Q: The target is the coenzyme Q-binding protein COQ10 START domain-containing protein from a Myxococcales bacterium.

Target sequence: MITSFFALLFAAPPPALPMTADDRLRLERGEVVVRSWKSKRGFPRGLARVVIEAPPERVFRIIDNCNRYRYNMKLVSYSKQLSRKGSVVMCEVVVDLPFPFGSLRSITKGIHTVGPPMWGRKWSLVSGDYQVNAGAWELTRYRGNPKRTLVTYRTHIEPNISLPDFVVASTQKRSLPMMLKGLQDLVVSNLPK

Starting minibinder: MIRNPVFTEEEFKEILRQFVEKLFDDDDNSSLSSVISEFFDLDDLDLDDLTDFLWYMLKLASM

In silico complex, binder last:
Amino acid sequence: MITSFFALLFAAPPPALPMTADDRLRLERGEVVVRSWKSKRGFPRGLARVVIEAPPERVFRIIDNCNRYRYNMKLVSYSKQLSRKGSVVMCEVVVDLPFPFGSLRSITKGIHTVGPPMWGRKWSLVSGDYQVNAGAWELTRYRGNPKRTLVTYRTHIEPNISLPDFVVASTQKRSLPMMLKGLQDLVVSNLPK
Amino acid sequence: MIRNPVFTEEEFKEILRQFVEKLFDDDDNSSLSSVISEFFDLDDLDLDDLTDFLWYMLKLASM
């Protein structure tokens, strides 16, 4: 396992903060558990967790396939896998923000891991409309159960668009759980009948 | 890229409210409408709601 050299070579996602006992209780109740803080420049950094009632392999199929993001997520106007070489997957994603903000584009380099014990995508920015873009989806069997997934999502983005100070100061209370809920809904809608 | 957008809170609210209303009127966005409705009161979107919605879109683009 070559975990230490990744931390030295690339912009890293925010740390995967440990779960507390309270976090575990909330996860058992089906809640999305979040942590939110700021970068040195005041931009949001975050972590969110949820338990999805599906195998990690099924959840990973959605995360692994960026060709499908624009079909899975209606706000995404364009998405494409640019390359896949071993575990390295290059993805391009565009969202169309409302006028006058315009479109935001990113090309990311992702390291895709196929478990067990962990499935995921860990990415950083190659190019696009961001000063900082690093994040990760990490999926593990929740309490060893192959039919349940603990999802850990981490994100640090600093978009390269002019945002008013009150937008940058956002507490991120909803955007983090919305990412997890969106993934959960996609997984449920794709379950066999 | 948008340069130097100077917005009052009211202008920002109106931009995003109109965008959200358009999305809600589109029947083929039903799963998106469910996520939005769970986290926002579409009839009473405050500044914090609309900034968080914008950050949601930024996160989608970042993956």

A: Every structure and binding effect discussed here is computed rather than measured.

Q: What does N4P+T51I do to the starting binder?

A: Computed binding goes up, and both swaps enter the parent sequence, the best design so far. In the binder's third helix, T51 rests against target V167, while I51 also reaches F166. A more hydrophobic side chain plausibly suits that patch. Loop position 4 only grazes target S162 either way, though neither swap is tested alone.

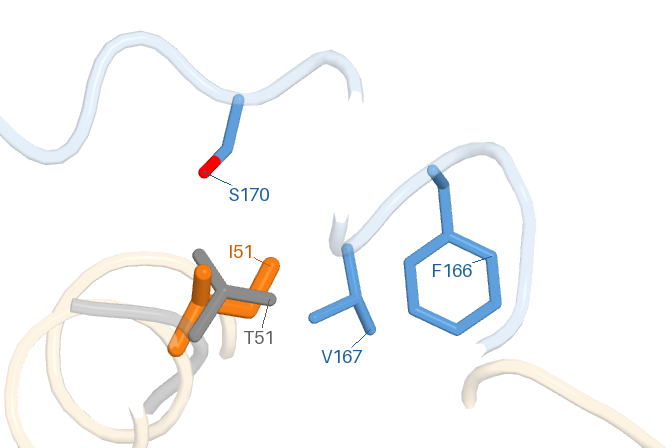
T51I beside target F166, V167 and S170, with the old side chain gray, the new one orange and target residues blue. Each close-up shows one of several predicted models, with close polar atoms joined by dashes; some don't hold up in repeat predictions, and the text doesn't count them.

Q: How about L32K, in the second helix?

A: It ranks about the same, so the parent sequence stays. Leucine lies against target L75, and lysine against neighboring K74 instead. Its long carbon chain may let it trade one modest contact for another.

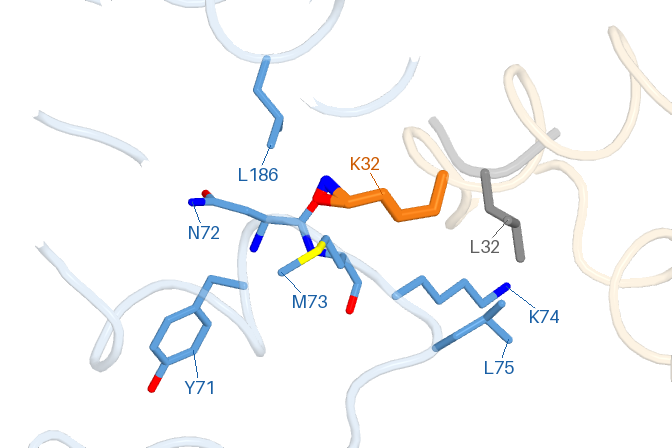
L32K near target M73, K74 and L75.

Q: What happens with F19N+W55N?

A: This variant comes out far behind in the prediction. Position 19, in the first helix, still touches target P98. In the third helix, W55 fits among target P44, I157, P159, L163, V167 and Q172, and hydrogen-bonds to the V167 backbone. Asparagine bonds to S170 and Q172 but gives up the hydrophobic contacts. Emptying that pocket is a likely cost, although F19N may contribute.

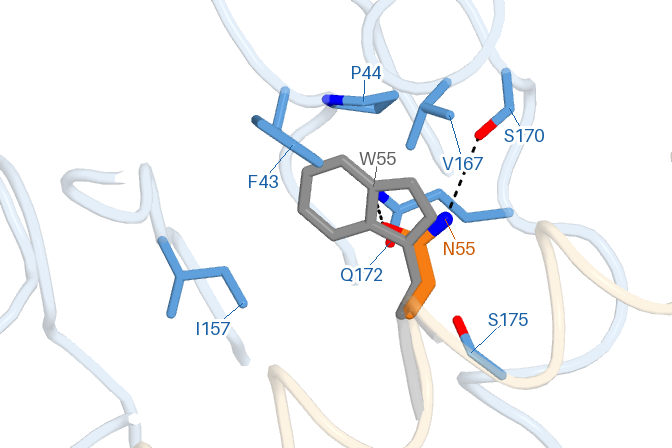
W55N among target P44, I157, V167, S170 and Q172.

Q: And L23V+L54R?

A: The modelled interaction gets much weaker. In the parent sequence, first-helix L23 touches target L75 and third-helix L54 touches target L97. The variant cannot be placed reliably, so its contacts are unknown. Valine may fall short of its partner, and arginine would bring charge to a greasy surface.

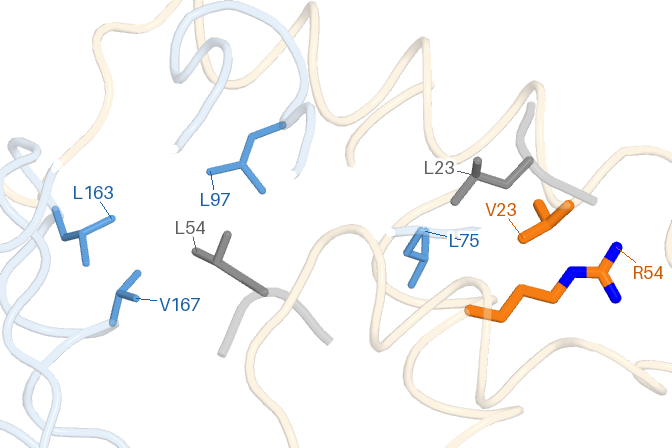
L54R and L23V laid onto the earlier pose, near target L75 and L97.

Q: What about A61V+M63D, at the binder's C-terminus?

A: It ranks far worse, with no dependable bound arrangement. Binder A61 ordinarily sits against target V95, while M63 nestles among target Y69, M73, W123, W137 and M179. Valine could crowd the first site, and aspartate would be costly to bury among the aromatic rings and methionines of the second.

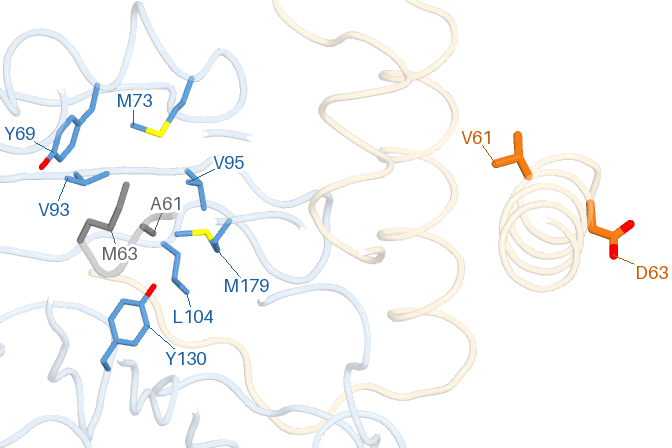
M63D and A61V overlaid on the earlier pose, with target Y69, M73, V95 and M179.

Q: How does F39M+F53Y fare?

A: Computed binding goes down sharply. Second-helix F39 covers target R174, P177, M178 and K181; methionine loses the K181 contact and a backbone hydrogen bond to R174. In the third helix, F53 touches target L75, whereas tyrosine meets M178. Either removing a flat ring or adding a hydroxyl could upset the packing.

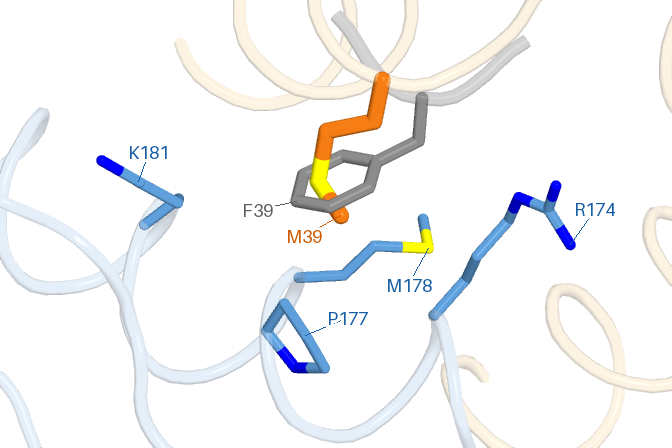
F39M against target R174, P177, M178 and K181.

Q: What comes of L54M+Y56A?

A: The pair falls far behind in the prediction, and its placement is uncertain. Binder Y56, in the third helix, normally spans target L75, S175, M178 and M179, a space alanine could hardly fill. That seems more disruptive than putting methionine beside target L97, but the two effects are not separated.

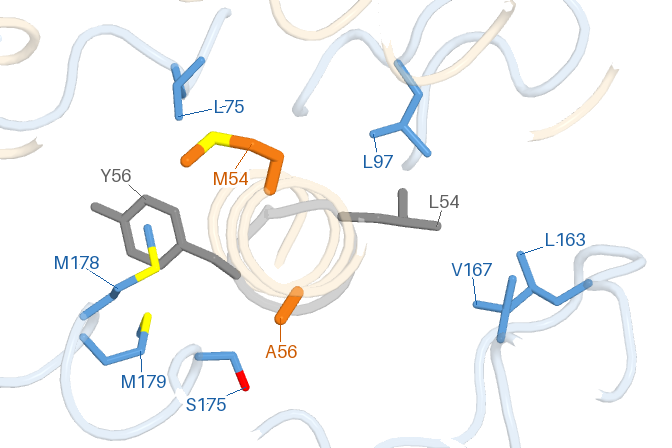
Y56A and L54M laid onto the earlier pose, near target L75, L97, M178 and M179.

Q: And L32D+M57V?

A: The modelled interaction gets stronger, and both swaps join the parent sequence. Where L32 simply touches target L75, aspartate lies along M73, K74 and L75 and hydrogen-bonds to the backbone of the latter two. A short carboxylate is well suited to a loop's backbone NH groups. Third-helix V57 keeps methionine's partners, target L75, V95 and L97. The new bonds are an appealing explanation, but valine may help too.

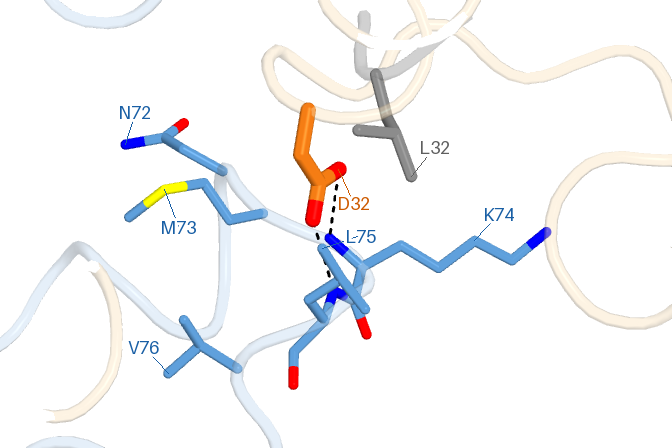
L32D beside target M73, K74 and L75.

Q: What does D49V+Y56R do?

A: It ranks far worse and yields no trustworthy pose. Valine removes the charge that third-helix D49 uses in a salt bridge with target R174. Arginine puts a charge where Y56 meets mostly nonpolar target side chains. Either could be responsible, though both variants that replace Y56 fare very poorly.

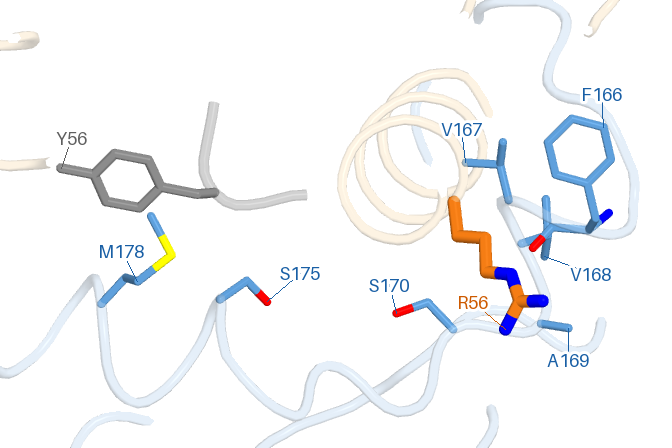
Y56R overlaid on the earlier pose, with target S170, S175 and M178.

Q: What about L58I?

A: Computed binding goes down. Both side chains, in the third helix, touch target L104 and P159, and the backbone hydrogen bond to target Y130 remains, so these contacts do not explain the result. Isoleucine's branching close to the backbone may fit this helix less comfortably.

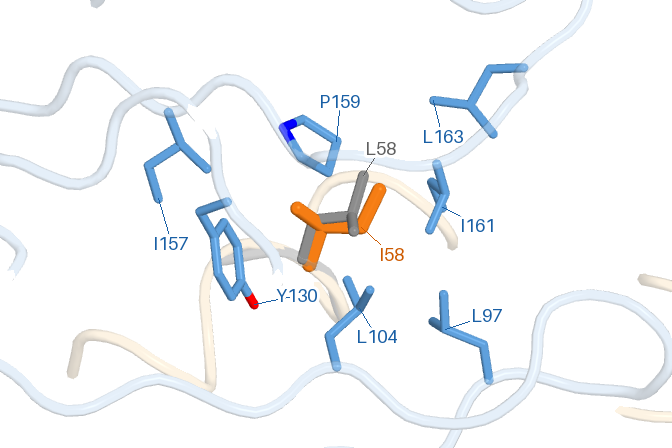
L58I among target L104, Y130 and P159.

Q: And L54I+V57I?

A: That variant comes out behind in the prediction. Binder position 54 trades target F101 for L97 and P98, while position 57 keeps target L75, V95 and L97. Binder L16 also loses target F101, and Y56 loses target L75. Even similar hydrophobic shapes may disturb their neighbors here.

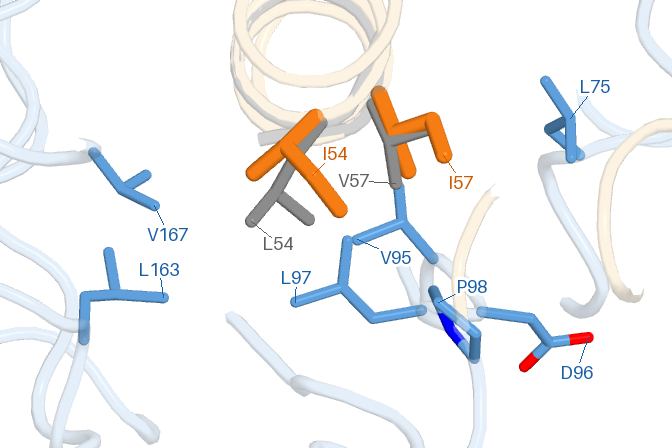
V57I and L54I near target L75, V95, L97 and P98.

Q: How does L60F+A61S compare?

A: The modelled interaction gets weaker. Near the end of the third helix, F60 keeps leucine's contacts with target M73 and M179 but exchanges L75 for N72 and V76. Binder S61 gains a hydrogen bond to target N133 and touches Y130, while losing alanine's contact with V95. The bulkier ring or the polar hydroxyl may cost more than the new contacts repay.

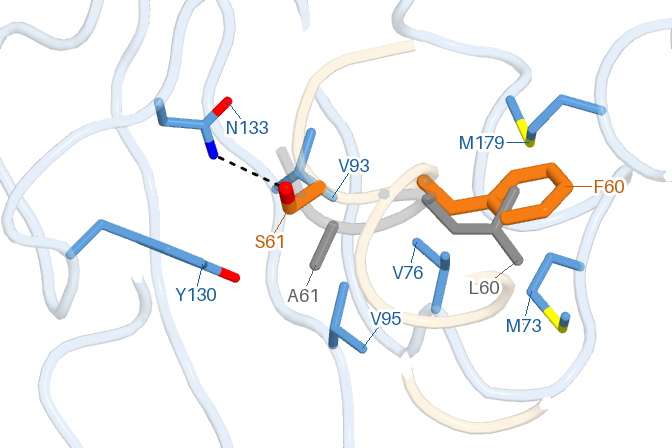
L60F and A61S with target M73, V76, V95, Y130 and N133.

Q: What follows from L16D+D48E?

A: Computed binding goes down steeply. First-helix L16 ordinarily touches target F101, and the backbone of third-helix D48 bonds to target R174. Neither replacement holds a steady contact. The binder also shifts, with its F7 leaving target P100 and its F12 leaving F101. Charge beside this hydrophobic loop is a plausible cause, though D48E may share the blame.

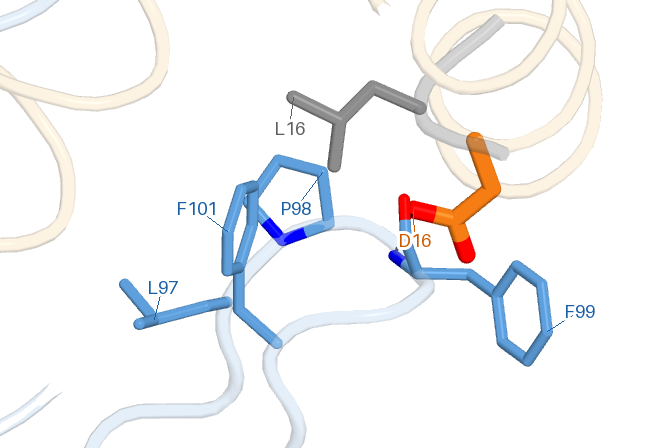
L16D beside target L97, P98, F99 and F101.

Q: What about S31P+D32L?

A: It ranks worse. Second-helix S31 makes a backbone-to-backbone hydrogen bond with target N72 and also bonds to the G182 backbone. Proline, lacking both an NH and a hydroxyl, keeps only the contact with target L186. Leucine at 32 still touches target K74 and L75 but loses the bonds to their backbone. Together, these losses suggest that polar anchoring matters here.

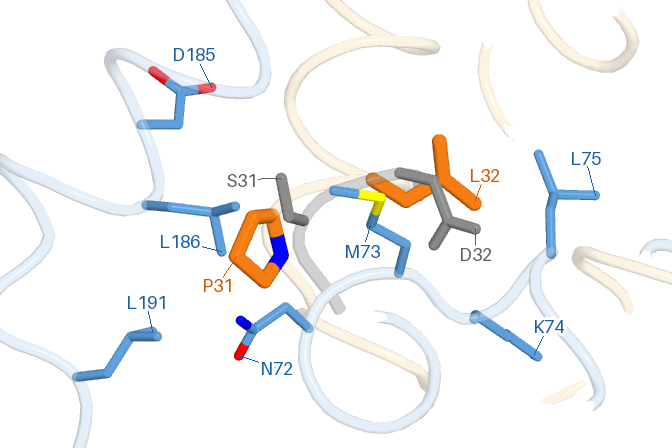
D32L and S31P near target N72, K74, L75 and L186.

Q: And L16I+V35A?

A: The prediction puts it behind. Binder L16 rests on target F101, whereas isoleucine only brushes P98 and F101. Second-helix V35 sits against target M178 and K181, while alanine scarcely reaches the surface. Looser packing at either site could account for the drop.

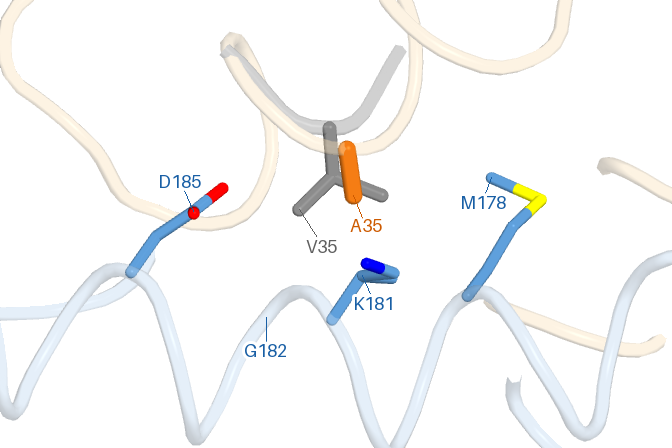
V35A facing target M178, K181, G182 and D185.

Q: What does S31T do?

A: It comes out ahead in the prediction and joins the parent sequence. Threonine preserves the backbone bond with target N72 and the contact with L186, and rests against G182 instead of hydrogen-bonding to it. Its extra methyl group may improve the fit. Binder D52 also gains a contact with target Q172 and a bond to the R174 backbone.

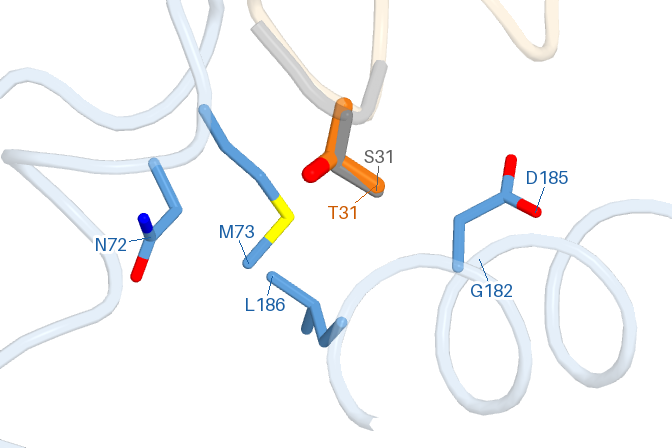
S31T beside target N72, G182 and L186.

Q: How about E9P?

A: Computed binding is essentially unchanged, so the parent sequence keeps E9. Both residues touch target F166 from the binder's first helix, suggesting that glutamate's charge contributes little there.

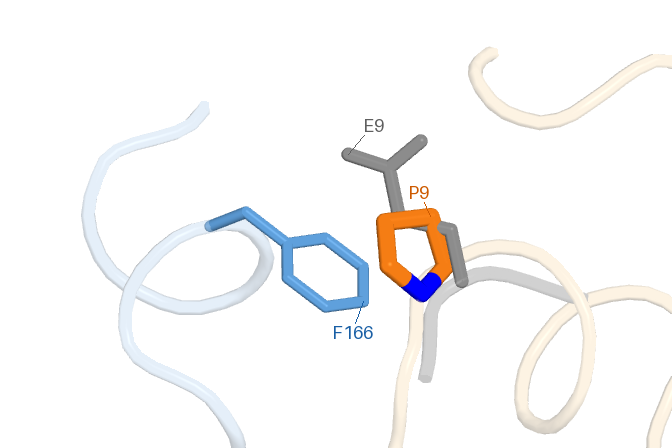
E9P next to target F166.

Q: Which design is best overall?

A: The one carrying N4P+S31T+L32D+T51I+M57V. It ranks far better than the start, and its interface is predicted with confidence.

Final sequence: MIRPPVFTEEEFKEILRQFVEKLFDDDDNSTDSSVISEFFDLDDLDLDDLIDFLWYVLKLASM

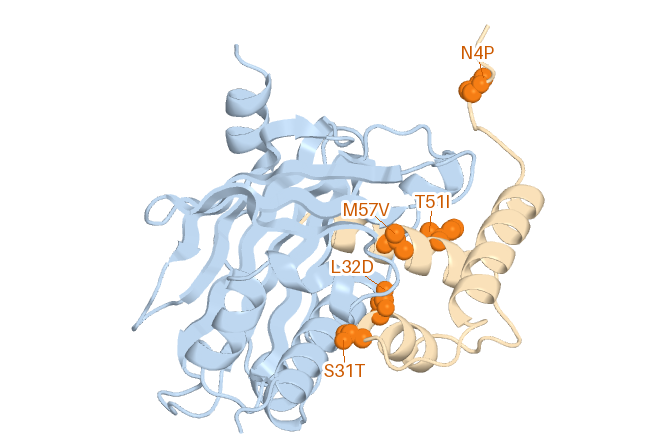
The final complex, with the target pale blue, the binder pale orange and side chains that differ from the start as orange spheres.

Q: So what does this target want from a binder?

A: The predictions favor a closely fitted, largely hydrophobic third helix and tail, although paired swaps leave many individual roles inferred. Large aromatics suit binder position 55, by target I157 and P159, and position 56, by target M178 and M179. Methionine suits the aromatic pocket around binder position 63. Alongside these, the favored binder residues are I51, L54, V57, L58, L60 and a small A61, with leucine preferred even over isoleucine at 58.

In the second helix, they favor threonine at 31 against target G182 and L186, aspartate at 32 for the target's K74 and L75 backbone, and binder V35 and F39 over target M178. Nonpolar first-helix residues cover the target loop around P98 and F101, while binder D49 and D52 pair with target R174.

The predictions argue against shrinking the large anchors, putting charge on the hydrophobic contacts, adding bulk near the C-terminus, or giving up the second helix's hydrogen bonds to the target loop around K74.